A phenylalanine near the end of the target's chain marked one edge of the site, a largely hydrophobic surface of strands with a more polar loop beside it. The target was TP_0698, an uncharacterized protein from Treponema pallidum, and the design was a 76-residue minibinder that met it with two helices. All structures and binding changes described here were computed, and none was measured.

Target sequence: LELFLSPKIGITSVYQFGSNGGSDGTSSGKGVSFDRLIGRVDLGLILVNGLTISASAESSLTNVFVRAQALIGYAVRVGGLRAIVSSGVNICGDSCATSEGKSSAWYSKLLYSVPLNLEVQYYLTSFAGVAVAASTAVGVRDFNFKEFTLPLSLTIGPTFRV

Starting binder: DIEKKILKALLKINLSIKKKIADLIEELKKEIKEEEDDDDDDDEKYEELLFRLDQAIAGYIITSITEEMLKAALKQ

Co-folded model of the target and the binder:
Amino acid sequence: LELFLSPKIGITSVYQFGSNGGSDGTSSGKGVSFDRLIGRVDLGLILVNGLTISASAESSLTNVFVRAQALIGYAVRVGGLRAIVSSGVNICGDSCATSEGKSSAWYSKLLYSVPLNLEVQYYLTSFAGVAVAASTAVGVRDFNFKEFTLPLSLTIGPTFRV
Amino acid sequence: DIEKKILKALLKINLSIKKKIADLIEELKKEIKEEEDDDDDDDEKYEELLFRLDQAIAGYIITSITEEMLKAALKQ
Repeated sequence: LELFLSPKIGITSVYQFGSNGGSDGTSSGKGVSFDRLIGRVDLGLILVNGLTISASAESSLTNVFVRAQALIGYAVRVGGLRAIVSSGVNICGDSCATSEGKSSAWYSKLLYSVPLNLEVQYYLTSFAGVAVAASTAVGVRDFNFKEFTLPLSLTIGPTFRV
Repeated sequence: DIEKKILKALLKINLSIKKKIADLIEELKKEIKEEEDDDDDDDEKYEELLFRLDQAIAGYIITSITEEMLKAALKQ
């Protein structure tokens, strides 16, 4: 059994499928732009069989919002390397941010989404290392693929384990 | 050595993120100073800016820790 804490910081984007974009929409075009700063903290437990139970908190550094997730996944462990794939539920979305009132923010679309996370941890000592993560959320609010927003984040930071 | 190439790429990415955070910190400092000099006292906006600055400083510290860890790994 292994407990880890991985505070990370990185960039996030919005990628929209199906629409050729509004004429003057900022994030409505096809493609990926990594220009927004995001922080993510993961706290997790890796059981002997590789089953991983974790919780995460995400915060935008460019807008005020906070998101929390409960995750279950699987960890491949090779020496000091951990590769963890996890999914789960949002405990809260943009609604746990302080002043949330506008529905146009891309983060508000993640309230009813399925989070997907891939984290790779490389331990430099028995207790500390570097982690990188790729995170996304698949929205289930609109199954019509004419307008589907796929947030993608890439984060890096230290990781600690006991 | 593939491991060292990966570590160097991660260090480059981390430094890019660190620079973006530093720029954000300077922007937030300017916005906070403008709000302090404004006669129209908007306490909600001021508190929001302070919160964002605290988050950005924490992010800068995180990227600095990552930078030192990656540099140490590359020395091996």

## Trial 1: K20Y/Q55T/I65V

In the starting binder, K20 on helix 1 lay against target L37. On helix 2, Q55 hydrogen-bonded to target S59 and I65 touched target P158. Per the model, binding after the three substitutions moved neither up nor down, and they were dropped.

The pose shifted. Y20 reached target I11, V32 and R36 and bonded to the S33 backbone, T55 traded its hydrogen bond for packing against target F34 and L61, and V65 lost steady contact. Gains and losses may have cancelled.

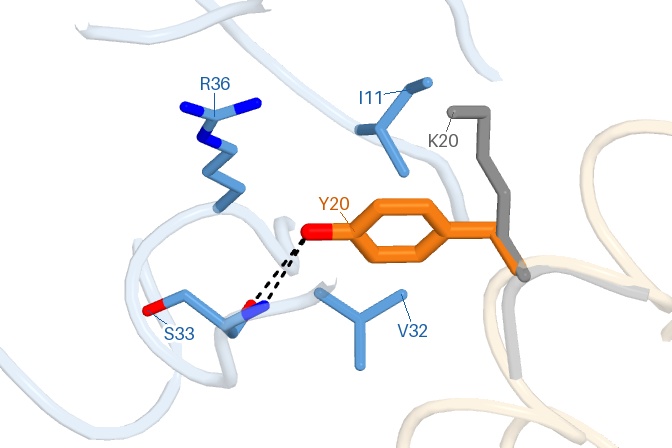
K20Y near target I11, V32, S33 and R36, with the old binder laid onto the new pose (old side chain gray, new orange, target residues blue). Throughout, dashed lines are the polar contacts of just the one model drawn; only those that persist from model to model count as bonds in the text.

## Trial 2: A56S/G59A/M69F

On helix 2, A56 had no steady contact, G59 grazed target I9, and M69 rested on target V130, P158 and F160. Set against the starting design, the variant's predicted binding was superior, and it became the best design so far.

F69 kept the methionine's partners and added target L124, A128 and G129. A59 settled against target I9 and L61, while S56 only brushed L61. Fuller hydrophobic packing probably helped, though this trial could not apportion the credit.

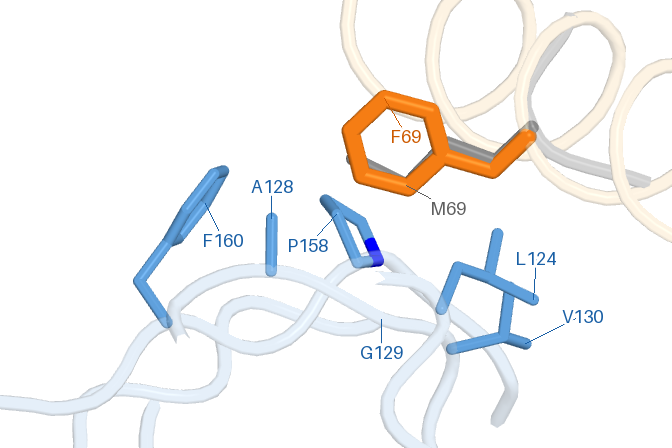
M69F among target L124, A128, G129, V130, P158 and F160.

## Trial 3: E48V/T63R/F69L

Binder E48 touched target V64, T63 touched target I9, and F69 covered the patch around target V130. After these helix 2 substitutions, the binder was predicted to bind far more loosely, and they were discarded.

The binder took a different pose. V48 still met target V64, R63 bonded to the backbone of target K8, and L69 kept only target F160. A bulky charge at 63, reduced coverage at 69, or both could have been responsible.

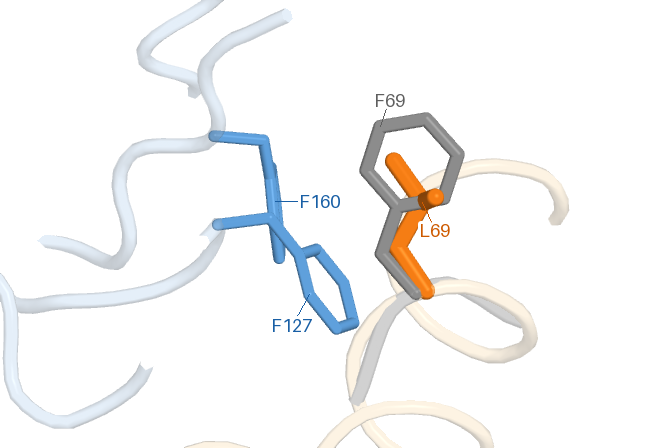
F69L near target F127 and F160, with the old binder laid onto the new pose.

## Trial 4: F69M

Binder F69, whose ring spanned the patch from target L124 to F160, reverted to methionine. Given this substitution, the model expected slightly diminished binding, so F69 stayed.

M69 held target G129, V130, P158 and F160 but missed L124 and A128. The ring thus seemed to account for some of the gain in trial 2.

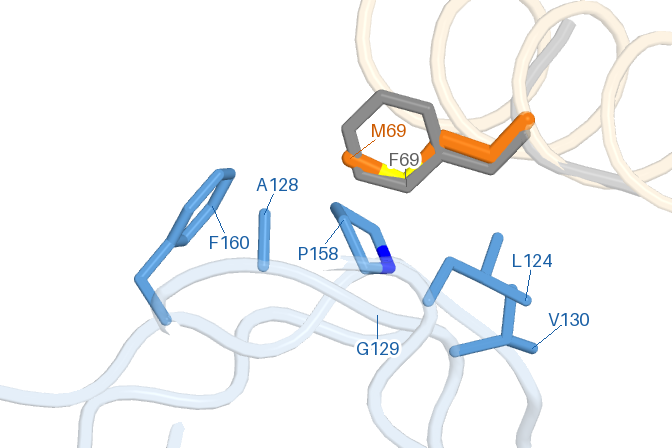
F69M among target L124, A128, G129, V130, P158 and F160.

## Trial 5: L10M

L10 on helix 1 sat against target V132 and I156. In this model, L10M appeared to leave the binder no better or worse at binding, and leucine was retained.

M10 touched the same residues, suggesting that either hydrophobic side chain suited this spot.

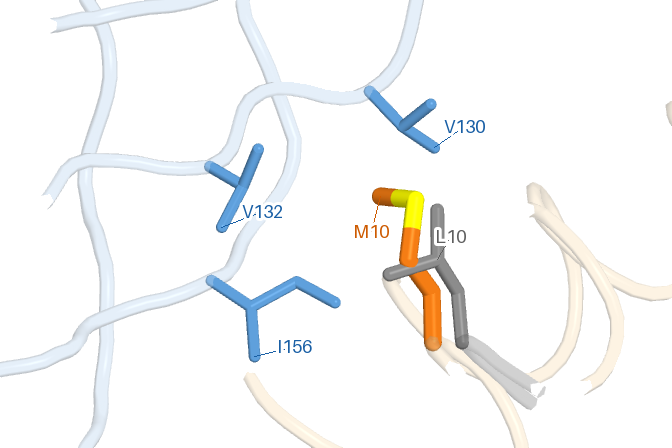
L10M beside target V130, V132 and I156.

## Trial 6: K20D

This substitution reversed the charge of binder K20, which leaned on target L37. Modelled binding moved neither up nor down relative to the best design so far, which kept its lysine.

D20 still touched target L37, so charge seemed unimportant there. Binder E48 and R52 lost contacts with target V64 and T62, with no evident net cost.

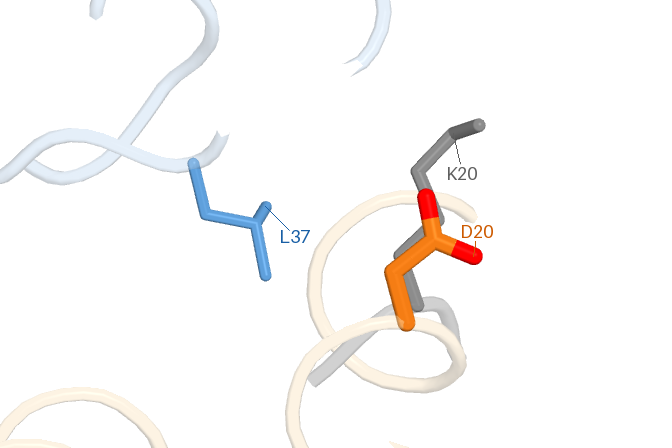
K20D beside target L37.

## Trial 7: L70K

L70, near the end of helix 2, lay on target V130. Against the best design so far, the lysine variant's computed binding was far inferior, and it was rejected.

The binder could no longer be placed reliably on the target. A likely cause was the cost of burying a charge against a hydrophobic strand.

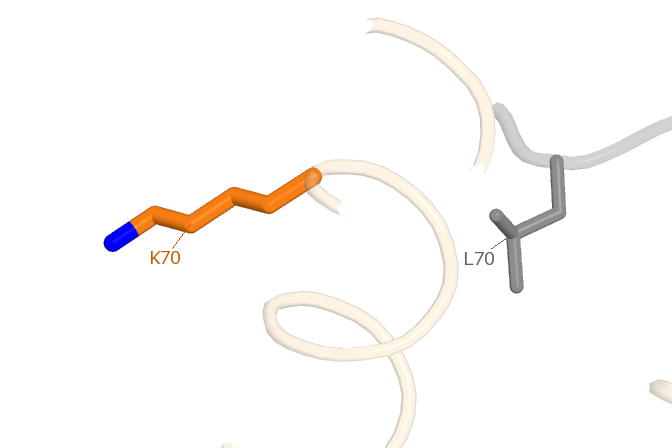
L70K, with the old binder laid onto the new pose and no target residue close enough to draw.

## Trial 8: T66M

T66 on helix 2 fitted against target I156 and G157. After T66M, the prediction was for much looser binding, so threonine stayed.

M66 touched target V130, G157 and P158, while helix 1 rearranged its contacts around target I156. Glycine lets a helix approach a strand closely, and the longer side chain may have disturbed that fit.

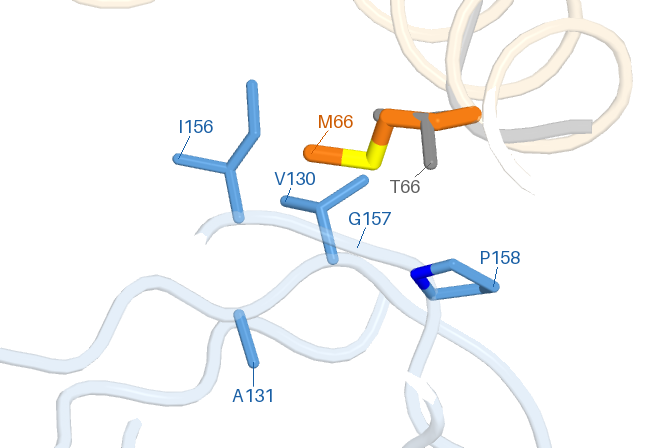
T66M among target V130, A131, I156, G157 and P158.

## Trial 9: I17L/A59G/F69M

I17 on helix 1 touched target I9, A59 touched target I9 and L61, and F69 covered the target's V130 patch. Given these substitutions, the model expected essentially unaltered binding, and none was kept.

L17 moved to target G10, G59 only skimmed target I9, and M69 again missed target L124 and A128. Binder I21 gained contact with target I9 and L61, which perhaps offset the losses.

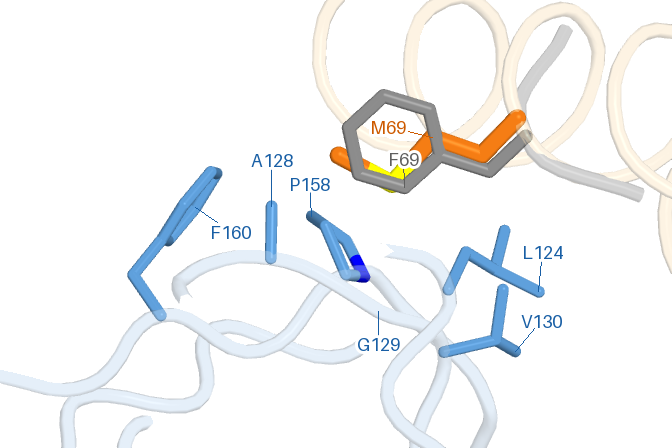
F69M with target L124, A128, G129, V130, P158 and F160.

## Trial 10: Q55L

Binder Q55 hydrogen-bonded to target S59, just before the loop. In this model, Q55L appeared to leave the binder worse at binding, and it was dropped.

L55 made only glancing contact with target S59 and L61. A leucine side chain cannot hydrogen-bond, which plausibly explained the decline.

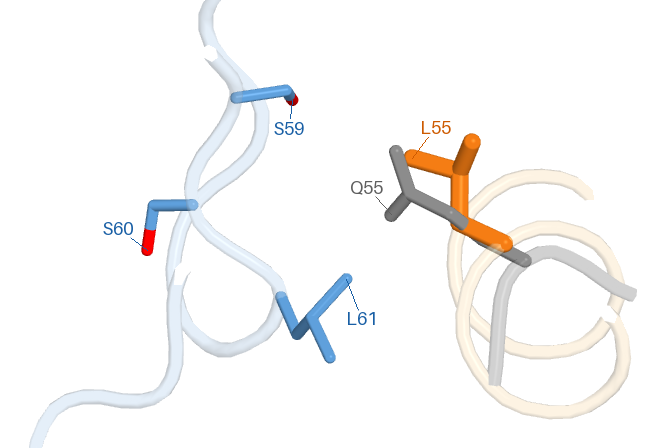
Q55L near target S59, S60 and L61.

## Trial 11: Q55K

The same glutamine, bonded to target S59, became lysine. Per the model, binding moved upward, and this variant became the best design so far.

K55 kept the bond to target S59 and added bonds to the backbone of target S60 and N63, although binder R52 lost its bond to target T62. Lysine's long reach and terminal ammonium group probably suited the backbone carbonyls there.

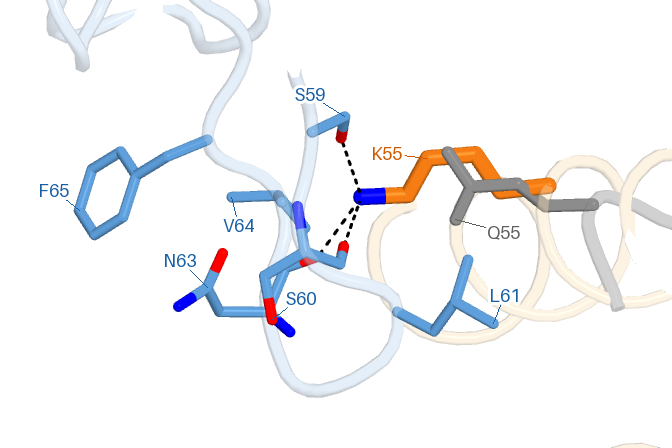
Q55K among target S59, S60, L61, N63, V64 and F65.

## Trial 12: K5E/I13M/E48Y

K5 and I13 on helix 1 had no steady target contact, while E48 touched target V64. Set against the best design so far, the variant was indistinguishable in predicted binding and was not kept.

M13 reached target L154 and I156, Y48 stayed on target V64, and E5 remained free. Binder F51, R52 and K55 lost contacts with target V64 or N63, possibly cancelling any benefit.

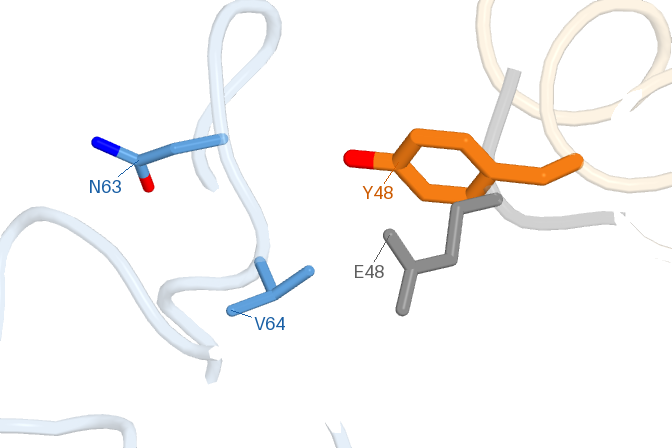
E48Y beside target N63 and V64.

## Trial 13: I13M/K45E/I57Q

Neither I13 on helix 1 nor K45 and I57 on helix 2 steadily touched the target. After these substitutions, the binder was predicted to bind slightly tighter, and all three were carried forward.

M13 again reached target L154 and I156, this time with the loop contacts intact. That packing was a plausible source of the gain, but E45 and Q57, though off the interface, could not be ruled out.

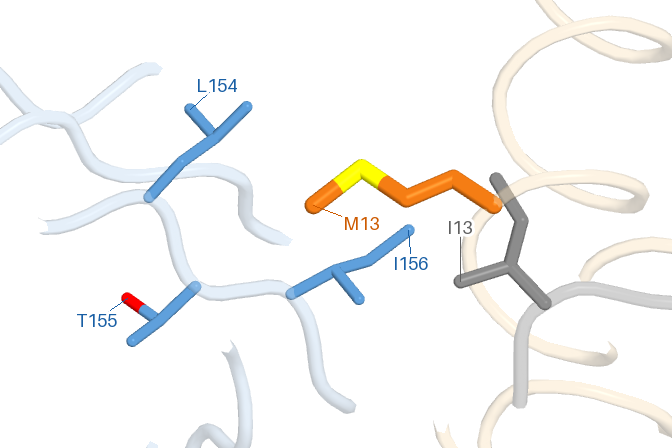
I13M beside target L154, T155 and I156.

## Trial 14: F69H

Binder F69 still touched target L124, A128, G129, V130, P158 and F160. Given F69H, the model expected slightly improved binding, and histidine was adopted.

H69 covered only target G129, V130 and F160, but it hydrogen-bonded to the G129 backbone. A flat ring that could also bond to the strand may have outweighed the lost packing.

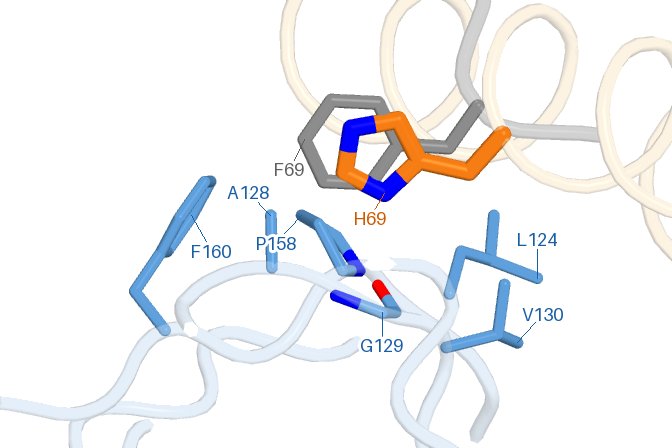
F69H among target L124, A128, G129, V130, P158 and F160.

## Trial 15: I17L/F51I/H69M

Binder I17 lay against target I9 and G10, F51 touched target V64, and H69 bonded to target G129. In this model, the substitutions appeared to leave the binder worse at binding, and they were discarded.

L17 kept only target G10, I51 stayed on target V64, and M69 gained target P158 but lost the backbone bond. Losing the ring and its bond fitted earlier results at 69, though the other substitutions may have contributed.

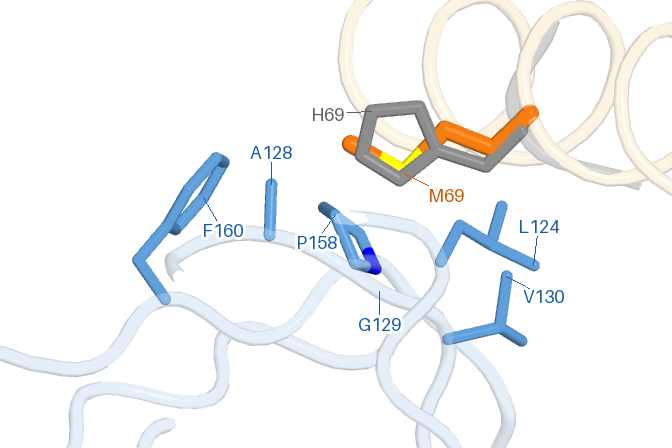
H69M among target L124, A128, G129, V130, P158 and F160.

## What the predictions favored

The best design overall came from trial 14. It carried I13M/K45E/Q55K/A56S/I57Q/G59A/M69H, and its predicted binding was far better than the starting design's, with a confidently modelled interface.

Final binder: DIEKKILKALLKMNLSIKKKIADLIEELKKEIKEEEDDDDDDDEEYEELLFRLDKSQAAYIITSITEEHLKAALKQ

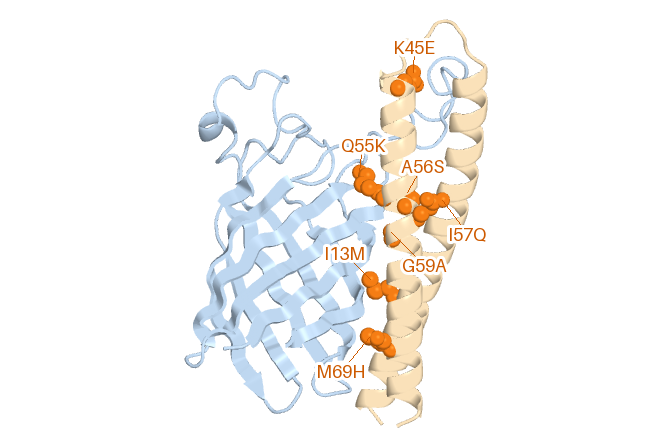
The final complex, with the target pale blue, the binder pale orange and side chains that differ from the start as orange spheres.

The predictions favored a mostly hydrophobic binder face across the target's strands. It included leucine or methionine at 10 against target V132 and I156, compact T66 over target G157, and L70 on target V130. M13 near target L154 and A59 near target I9 extended that face, though neither was tested alone.

Hydrogen bonds flanked this packing. Position 55 did best with lysine, a long donor reaching target S59 and the nearby backbone. Position 69 slightly preferred a ring, especially histidine bonded to target G129, while position 20 tolerated either charge.

The model most clearly disfavored lysine at 70, the longer methionine at 66 and, less severely, nonpolar leucine at 55. Arginine at 63 and leucine at 69 remained suspect, having appeared only within one combination that fared far worse.